# Substitutions in a minibinder against GldH

The target was the gliding motility lipoprotein GldH from Muribaculaceae.

Target sequence: MTIRRHIPTAAGRLATAVLAAVAVSCGGNGEINSFAHIPHDGWAYGDTVKFDIDSAMRIEQPLHIALRHNDSYPYRNLYLEVSLEDDSHNIRRDTIGIELCDIYGHWYGHGIGASMQIEAPTKTTVDNSTRRVNIRHVMRVDTLTGIELVGITGQSLKR

Starting binder sequence: MSEKEYELNQVPINAPGTLDGVPSNFLSAKDGKVYVRLPSGEVRAADVSKARVTDDDRVVVLDAD

Modelled complex:
């Protein structure tokens, strides 16, 4: 038995984790609909959530951000950097602020157990050149707690 | 979104602070205004330019004058 030691390039940094993207039923209608779970212990400042855009979904469509957060989220807003990467690896970035509650502290999101879901439009569109959508938080904390799920959708709030 | 609003909204909801020396709790910063709650329960608004964040995450608003 030959034991071949593969020495991984040590990214010994605990903050190198890339959050897993979980595809939620996309429907196959060419509309984006992808979600990623945020680890229970928090969303690190350096952790970028990445959503690869399937070629079937690279049609011009609005980009909406879907969120689930718990009642312990400490802030009124969530600030995100959203970046779109094209076929040539050009990146367009935008910073968006999503209001999670009114000025009185009442959550806008709809309750699901102890969690609140909300969808926010952006000024950005996915088009036929868009390969990836990247999202990271730009709150001024090393680890952001209280966000459970981050997603992208290509249509406005439905139901 | 202004840089001041971005800075203020980094402070947790209900963080302690003061409005013209009166104890208050931070609520939000939006559309050029900072909103705080007074002990009476009244919500007061001031221009964000009148607010600052201390090193210990308190929002101090000096709106008088």

All structures and binding effects described here were predicted by computation, and none was measured.

## Variant 1: S28Y/Y35V

In the starting binder, Ser28 on strand 2 rested against target Arg76, and Tyr35 on strand 3 against target Ile103. When S28Y/Y35V was made, predicted binding fell sharply. The binder could no longer be placed reliably on the target. Crowding at position 28 or loss of the ring at position 35 could have been responsible.

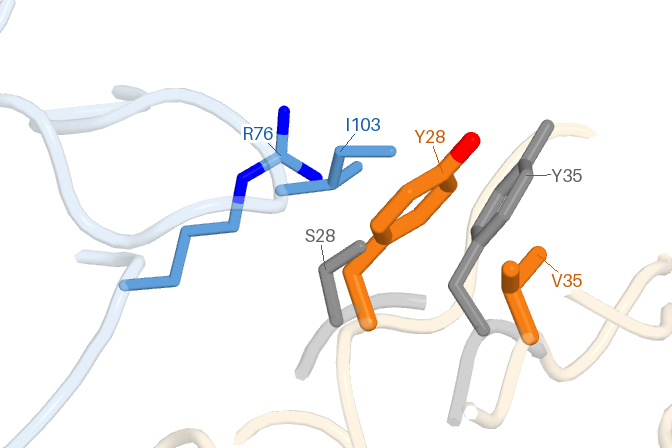
S28Y/Y35V beside target Arg76 and Ile103, with old side chains in gray, new ones in orange and target residues in blue. These views use one predicted model apiece and draw its polar contacts as dashes; the description keeps to bonds found in a majority of the models.

## Variant 2: A15S

Binder Ala15, on strand 1, had no consistent contact with the target. With A15S in place, the binder roughly matched the starting design in predicted affinity. Serine found no lasting partner either, which probably explained the indifference, and alanine was retained.

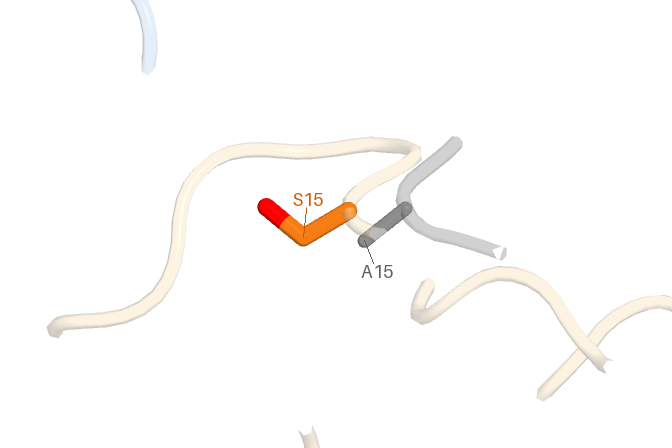
A15S, with no target residue near enough to be shown.

## Variant 3: S28A

This substitution removed the hydroxyl from binder Ser28, next to target Arg76. The predicted affinity of the S28A variant, set against the starting design, came out far ahead. Ala28 touched target Ile103 as well as Arg76, and binder Asn9 gained a hydrogen bond to target Asn77. A methyl group probably suited this partly nonpolar spot better than a hydroxyl, which is costly to bury unpaired. This became the best design so far.

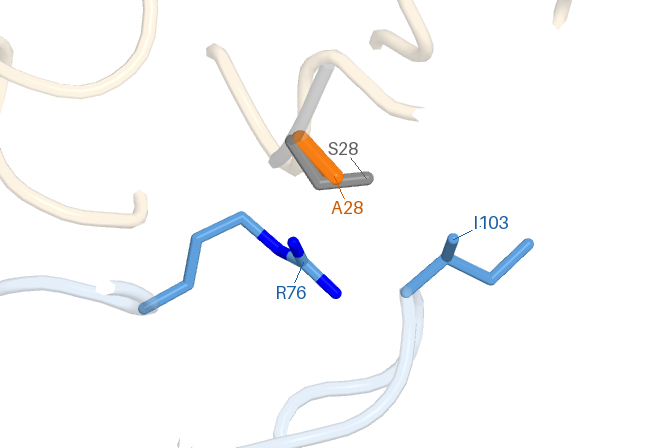
S28A near target Arg76 and Ile103, with the old binder superimposed on the new pose.

## Variant 4: Q10Y/L27Q

Binder Gln10, in helix 1, lay against target Met139 and Arg140 and hydrogen-bonded to the Arg140 backbone. Binder Leu27, on strand 2, only grazed target Arg76 and Ile103. As a result of Q10Y/L27Q, predicted affinity increased.

Tyr10 gave up the hydrogen bond but added contact with target Tyr79, while Gln27 remained peripheral. Aromatic packing may have helped, although neither substitution was tested alone. Both were carried forward.

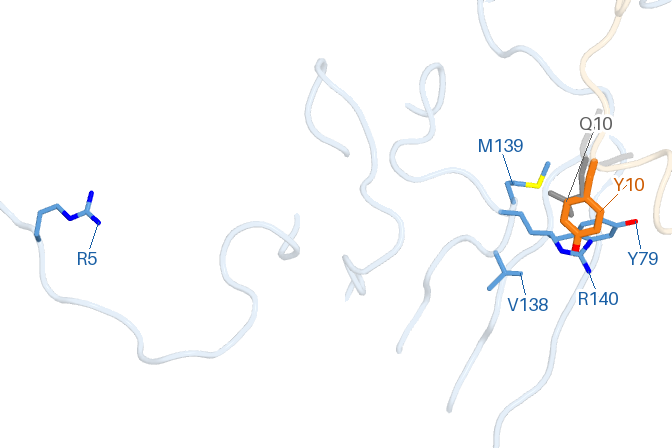
Q10Y among target Tyr79, Val138, Met139 and Arg140.

## Variant 5: N9E

Binder Asn9, in helix 1, touched target Asn77 and Tyr79, hydrogen-bonding to the former through its backbone and to the latter through its side chain. When N9E was introduced, modelled binding went down. Glu9 made a side-chain hydrogen bond to Asn77 but lost the one to Tyr79. The short, neutral amide probably fitted better beside Tyr79, and it was kept.

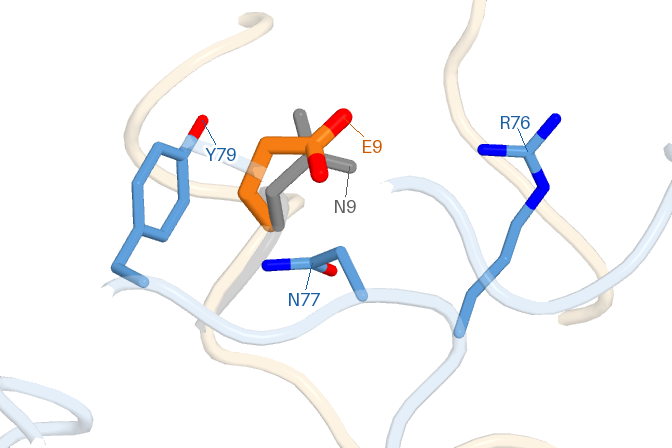
N9E beside target Arg76, Asn77 and Tyr79.

## Variant 6: I13A

Ile13, in a binder loop, nestled against target Tyr75 and Arg76 and shared a main-chain hydrogen bond with target Pro74. With I13A in place, the binder was predicted to underperform the best design so far by a wide margin. Ala13 kept the hydrogen bond but no longer reached Tyr75, and binder Val43 lost contact with target Tyr104. Isoleucine's nonpolar bulk apparently helped seat the binder.

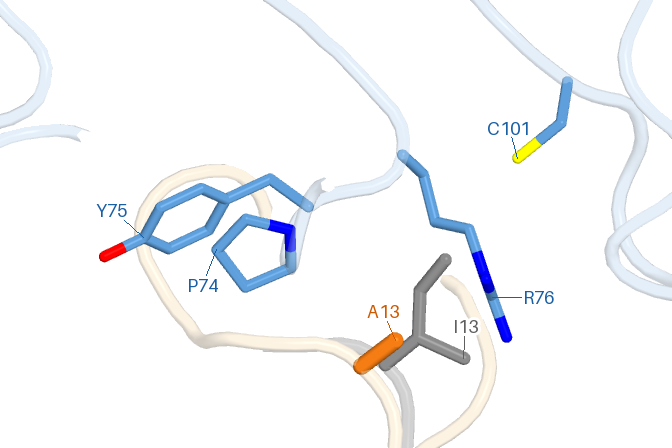
I13A near target Pro74, Tyr75, Arg76 and Cys101.

## Variant 7: I13L/A28G

Binder Ile13 contacted target Tyr75 and Arg76, while binder Ala28 met target Arg76 and Ile103. The computed affinity of the I13L/A28G variant came out behind that of the best design so far. Leu13 preserved the old contacts and added target Cys101, but Gly28 lost Ile103 and only brushed Arg76. The missing methyl group was a plausible cause, though leucine's different shape may also have mattered.

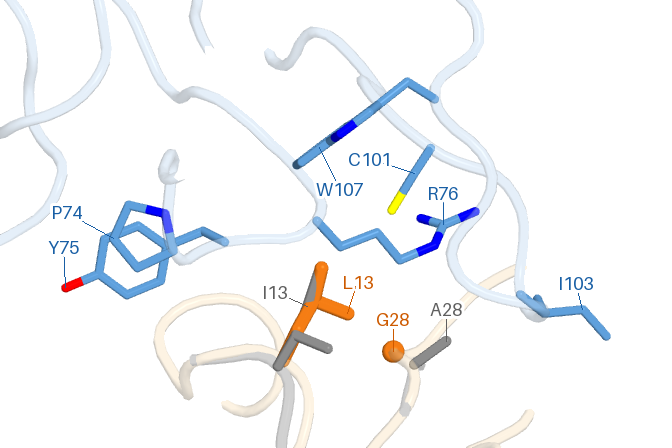
I13L/A28G with target Pro74, Tyr75, Arg76, Cys101 and Ile103.

## Variant 8: Y6F/A28D

Binder Tyr6, in helix 1, leaned on target Tyr79, and binder Ala28 on target Arg76 and Ile103. As a result of Y6F/A28D, predicted affinity decreased steeply. No dependable bound arrangement emerged. Burying a carboxylate beside Ile103 may have cost more than the nearby arginine could repay, but the effect of removing the Tyr6 hydroxyl could not be separated out.

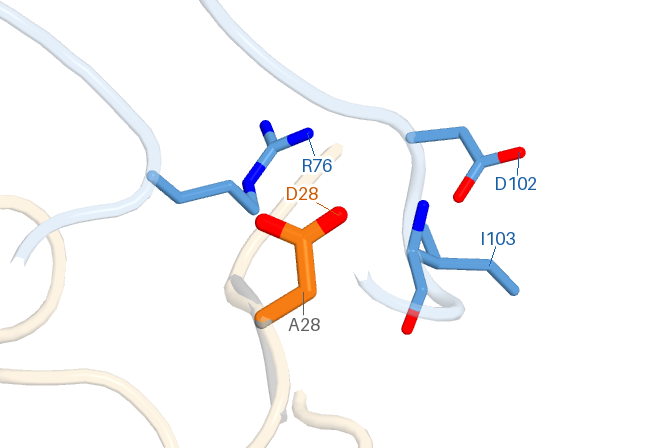
A28D near target Arg76, Asp102 and Ile103, with the variant superimposed on the earlier design's pose.

## Variant 9: Y10Q/K30H

Binder Tyr10 touched target Tyr79, Met139 and Arg140. Binder Lys30, on strand 2, formed a salt bridge with target Glu99 and lay against target Ile103 and the like-charged Arg76. When Y10Q/K30H was made, predicted binding dropped greatly.

Gln10 recovered its hydrogen bond to the Arg140 backbone but lost Tyr79. His30 lost Ile103 and offered Glu99 only a hydrogen bond. Histidine is mostly uncharged at neutral pH, so the missing salt bridge probably added to any cost at position 10.

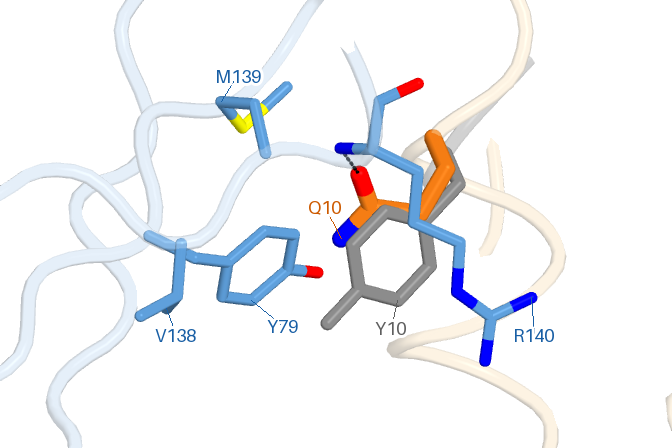
Y10Q beside target Tyr79, Val138, Met139 and Arg140.

## Variant 10: E7Y

Binder Glu7, in helix 1, formed a salt bridge with target Arg140. With E7Y in place, the binder fell short of the best design so far in modelled affinity. Tyr7 made only glancing contact with Arg140, suggesting that the ring did not make up for the lost charge pairing.

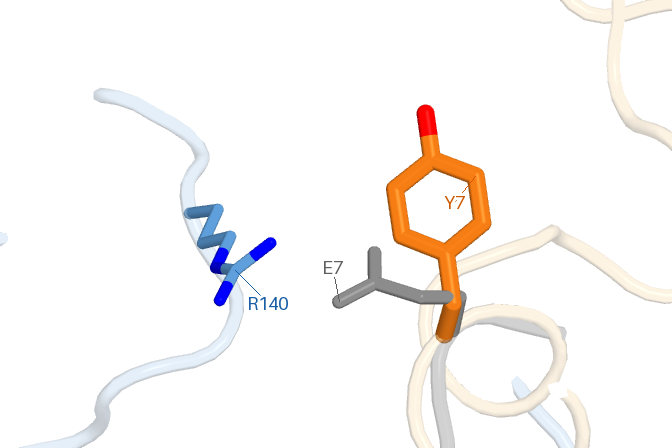
E7Y next to target Arg140.

## Variant 11: Y10Q/A29S

Binder Tyr10 lay against target Tyr79, Met139 and Arg140, and the backbone of binder Ala29, on strand 2, hydrogen-bonded to target Arg76. The predicted affinity of the Y10Q/A29S variant trailed that of the best design so far. Gln10 lost Tyr79 while gaining hydrogen bonds to target Arg4 and the Arg140 backbone, and Ser29 lost the bond to Arg76. Either loss could have contributed.

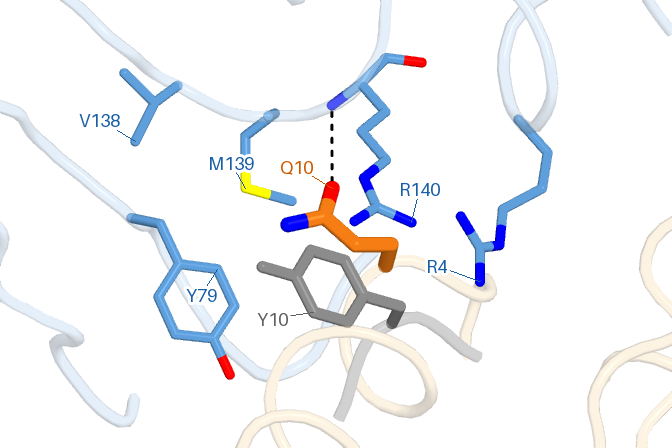
Y10Q with target Arg4, Tyr79, Val138, Met139 and Arg140.

## Variant 12: Y10N/V43Q

Binder Tyr10 still spanned target Tyr79, Met139 and Arg140, while binder Val43, on strand 4, touched target Tyr104. As a result of Y10N/V43Q, computed affinity rose.

Asn10 lost Tyr79 but kept the other contacts and hydrogen-bonded to the Arg140 backbone. Gln43 stayed against Tyr104 and bonded to the backbone of target Ile103, while binder Tyr6 regained a bond to the backbone of target Val138. Pairing with exposed main-chain groups in these target loops probably helped, though neither substitution could be credited alone. This became the best design so far.

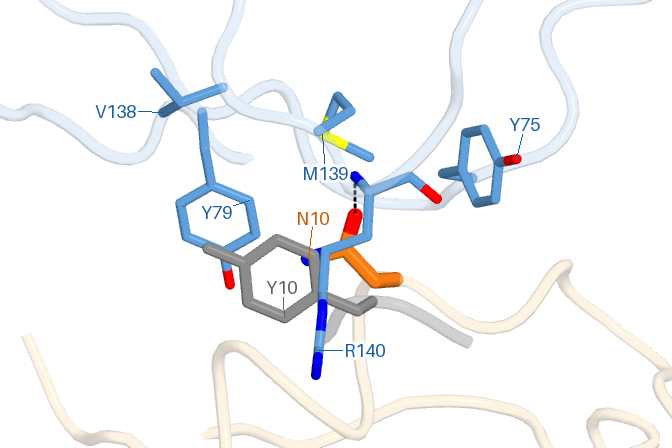
Y10N among target Tyr75, Tyr79, Val138, Met139 and Arg140.

## Variant 13: E7Y/A28L

Binder Glu7 now only skimmed target Arg140, and binder Ala28 still sat against target Arg76 and Ile103. When E7Y/A28L was introduced, predicted binding went down markedly. The modelled complex was too uncertain to assign contacts. Leucine may have been too large for position 28, although E7Y had already been unfavorable by itself in an earlier background.

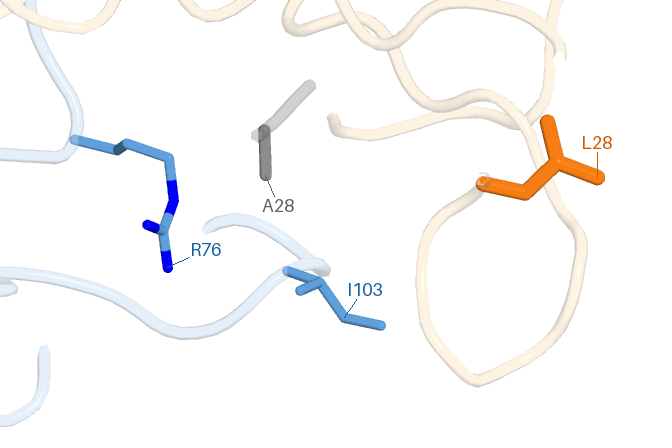
A28L beside target Arg76 and Ile103, with the variant overlaid on the earlier design's pose.

## Variant 14: N9W/D57G

Binder Asn9 touched target Arg76, Asn77 and Tyr79 and hydrogen-bonded to Tyr79. Binder Asp57, on strand 6, had no persistent target contact. With N9W/D57G in place, the binder was predicted to perform far below the best design so far.

Trp9 reached target Leu78 and Gly97 but lost Arg76 and, as glutamate had, the bond to Tyr79. That loss probably mattered, though Gly57, also without a stable contact, might have loosened the binder's fold.

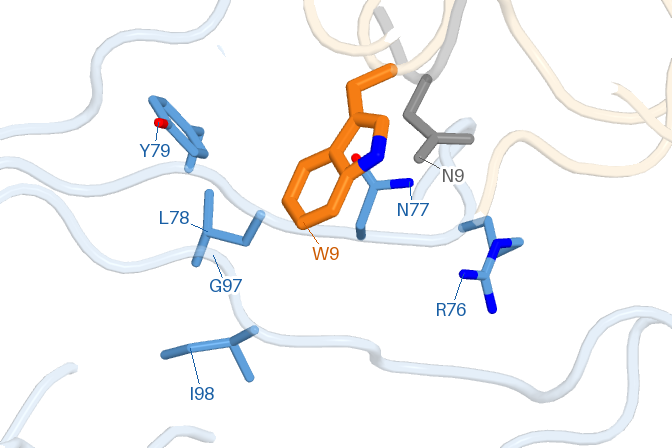
N9W near target Arg76, Asn77, Leu78, Tyr79 and Gly97.

## Variant 15: I13E/A28D

Binder Ile13 and Ala28 both touched target Arg76, along with target Tyr75 and Ile103, respectively. The expected affinity of the I13E/A28D variant came out far behind that of the best design so far. Its placement on the target was unresolved. These positions seemed to need nonpolar packing more than a negative charge near Arg76.

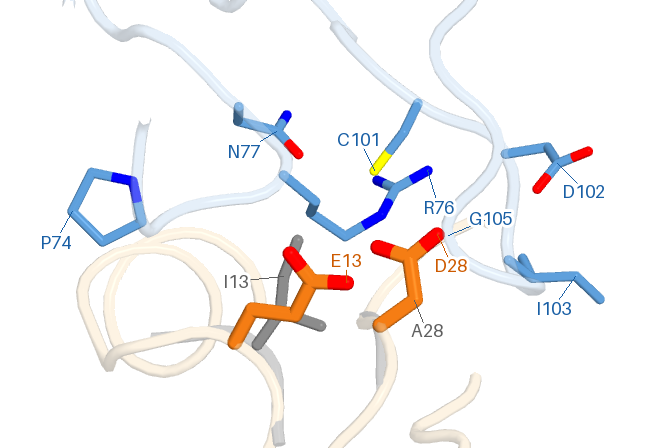
I13E/A28D near target Pro74, Arg76, Cys101 and Ile103, with the variant overlaid on the earlier design's pose.

## Variant 16: N10Q

Binder Asn10 contacted target Met139 and Arg140 and hydrogen-bonded to the Arg140 backbone. As a result of N10Q, which added a methylene group, predicted affinity decreased. Gln10 made the same contacts, so these did not explain the difference.

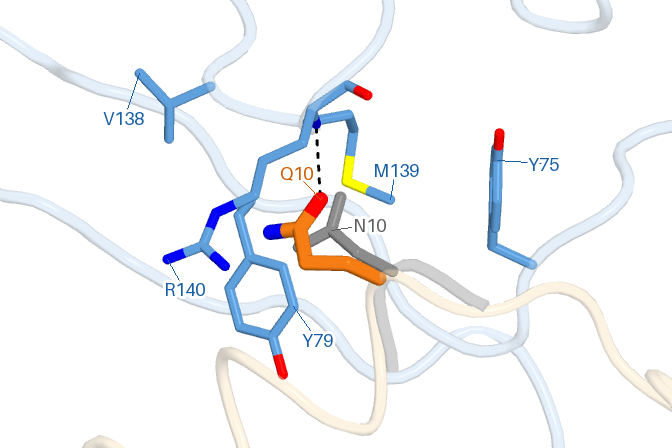
N10Q beside target Tyr75, Tyr79, Val138, Met139 and Arg140.

## The final design

The best design overall was variant 12, which carried Q10N/L27Q/S28A/V43Q relative to the start and was predicted to bind far better.

Final binder sequence: MSEKEYELNNVPINAPGTLDGVPSNFQAAKDGKVYVRLPSGEQRAADVSKARVTDDDRVVVLDAD

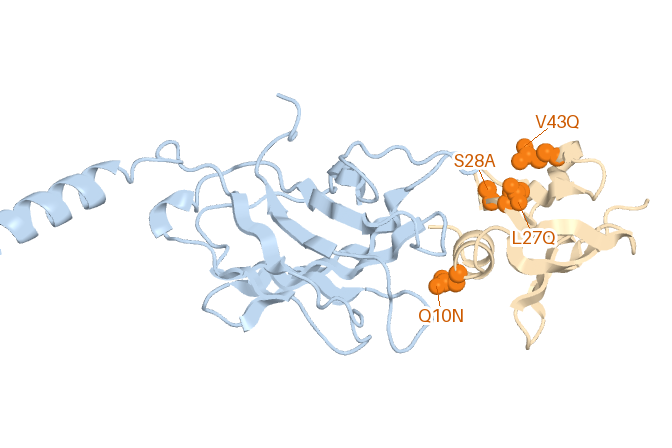
The whole final complex, with the target in pale blue, the binder in pale orange and side chains that differ from the start as orange spheres.

## What GldH wanted from a binder

Around target Tyr75, Arg76 and Ile103, the predictions favored nonpolar side chains of closely matched size: alanine at binder position 28 and isoleucine at 13. Along target Tyr79, Met139 and Arg140, they favored short, neutral amides, with asparagine preferred over glutamate at binder position 9 and over glutamine at 10. Tyrosine also appeared workable at 10.

The favored interface also included binder Lys30 paired with target Glu99, binder Gln43 bonded to the target Ile103 backbone, and the rings of binder Tyr6 and Tyr35 against target Tyr79 and Ile103, respectively. These positions were only changed alongside others, so their individual value was less certain.

The predictions argued against trimming binder Ile13 to alanine, replacing Glu7 with tyrosine, or giving up the hydrogen bond from Asn9 to target Tyr79. Every variant with a bulky residue, aspartate or glycine at binder position 28 also lost predicted affinity, though each carried a second substitution.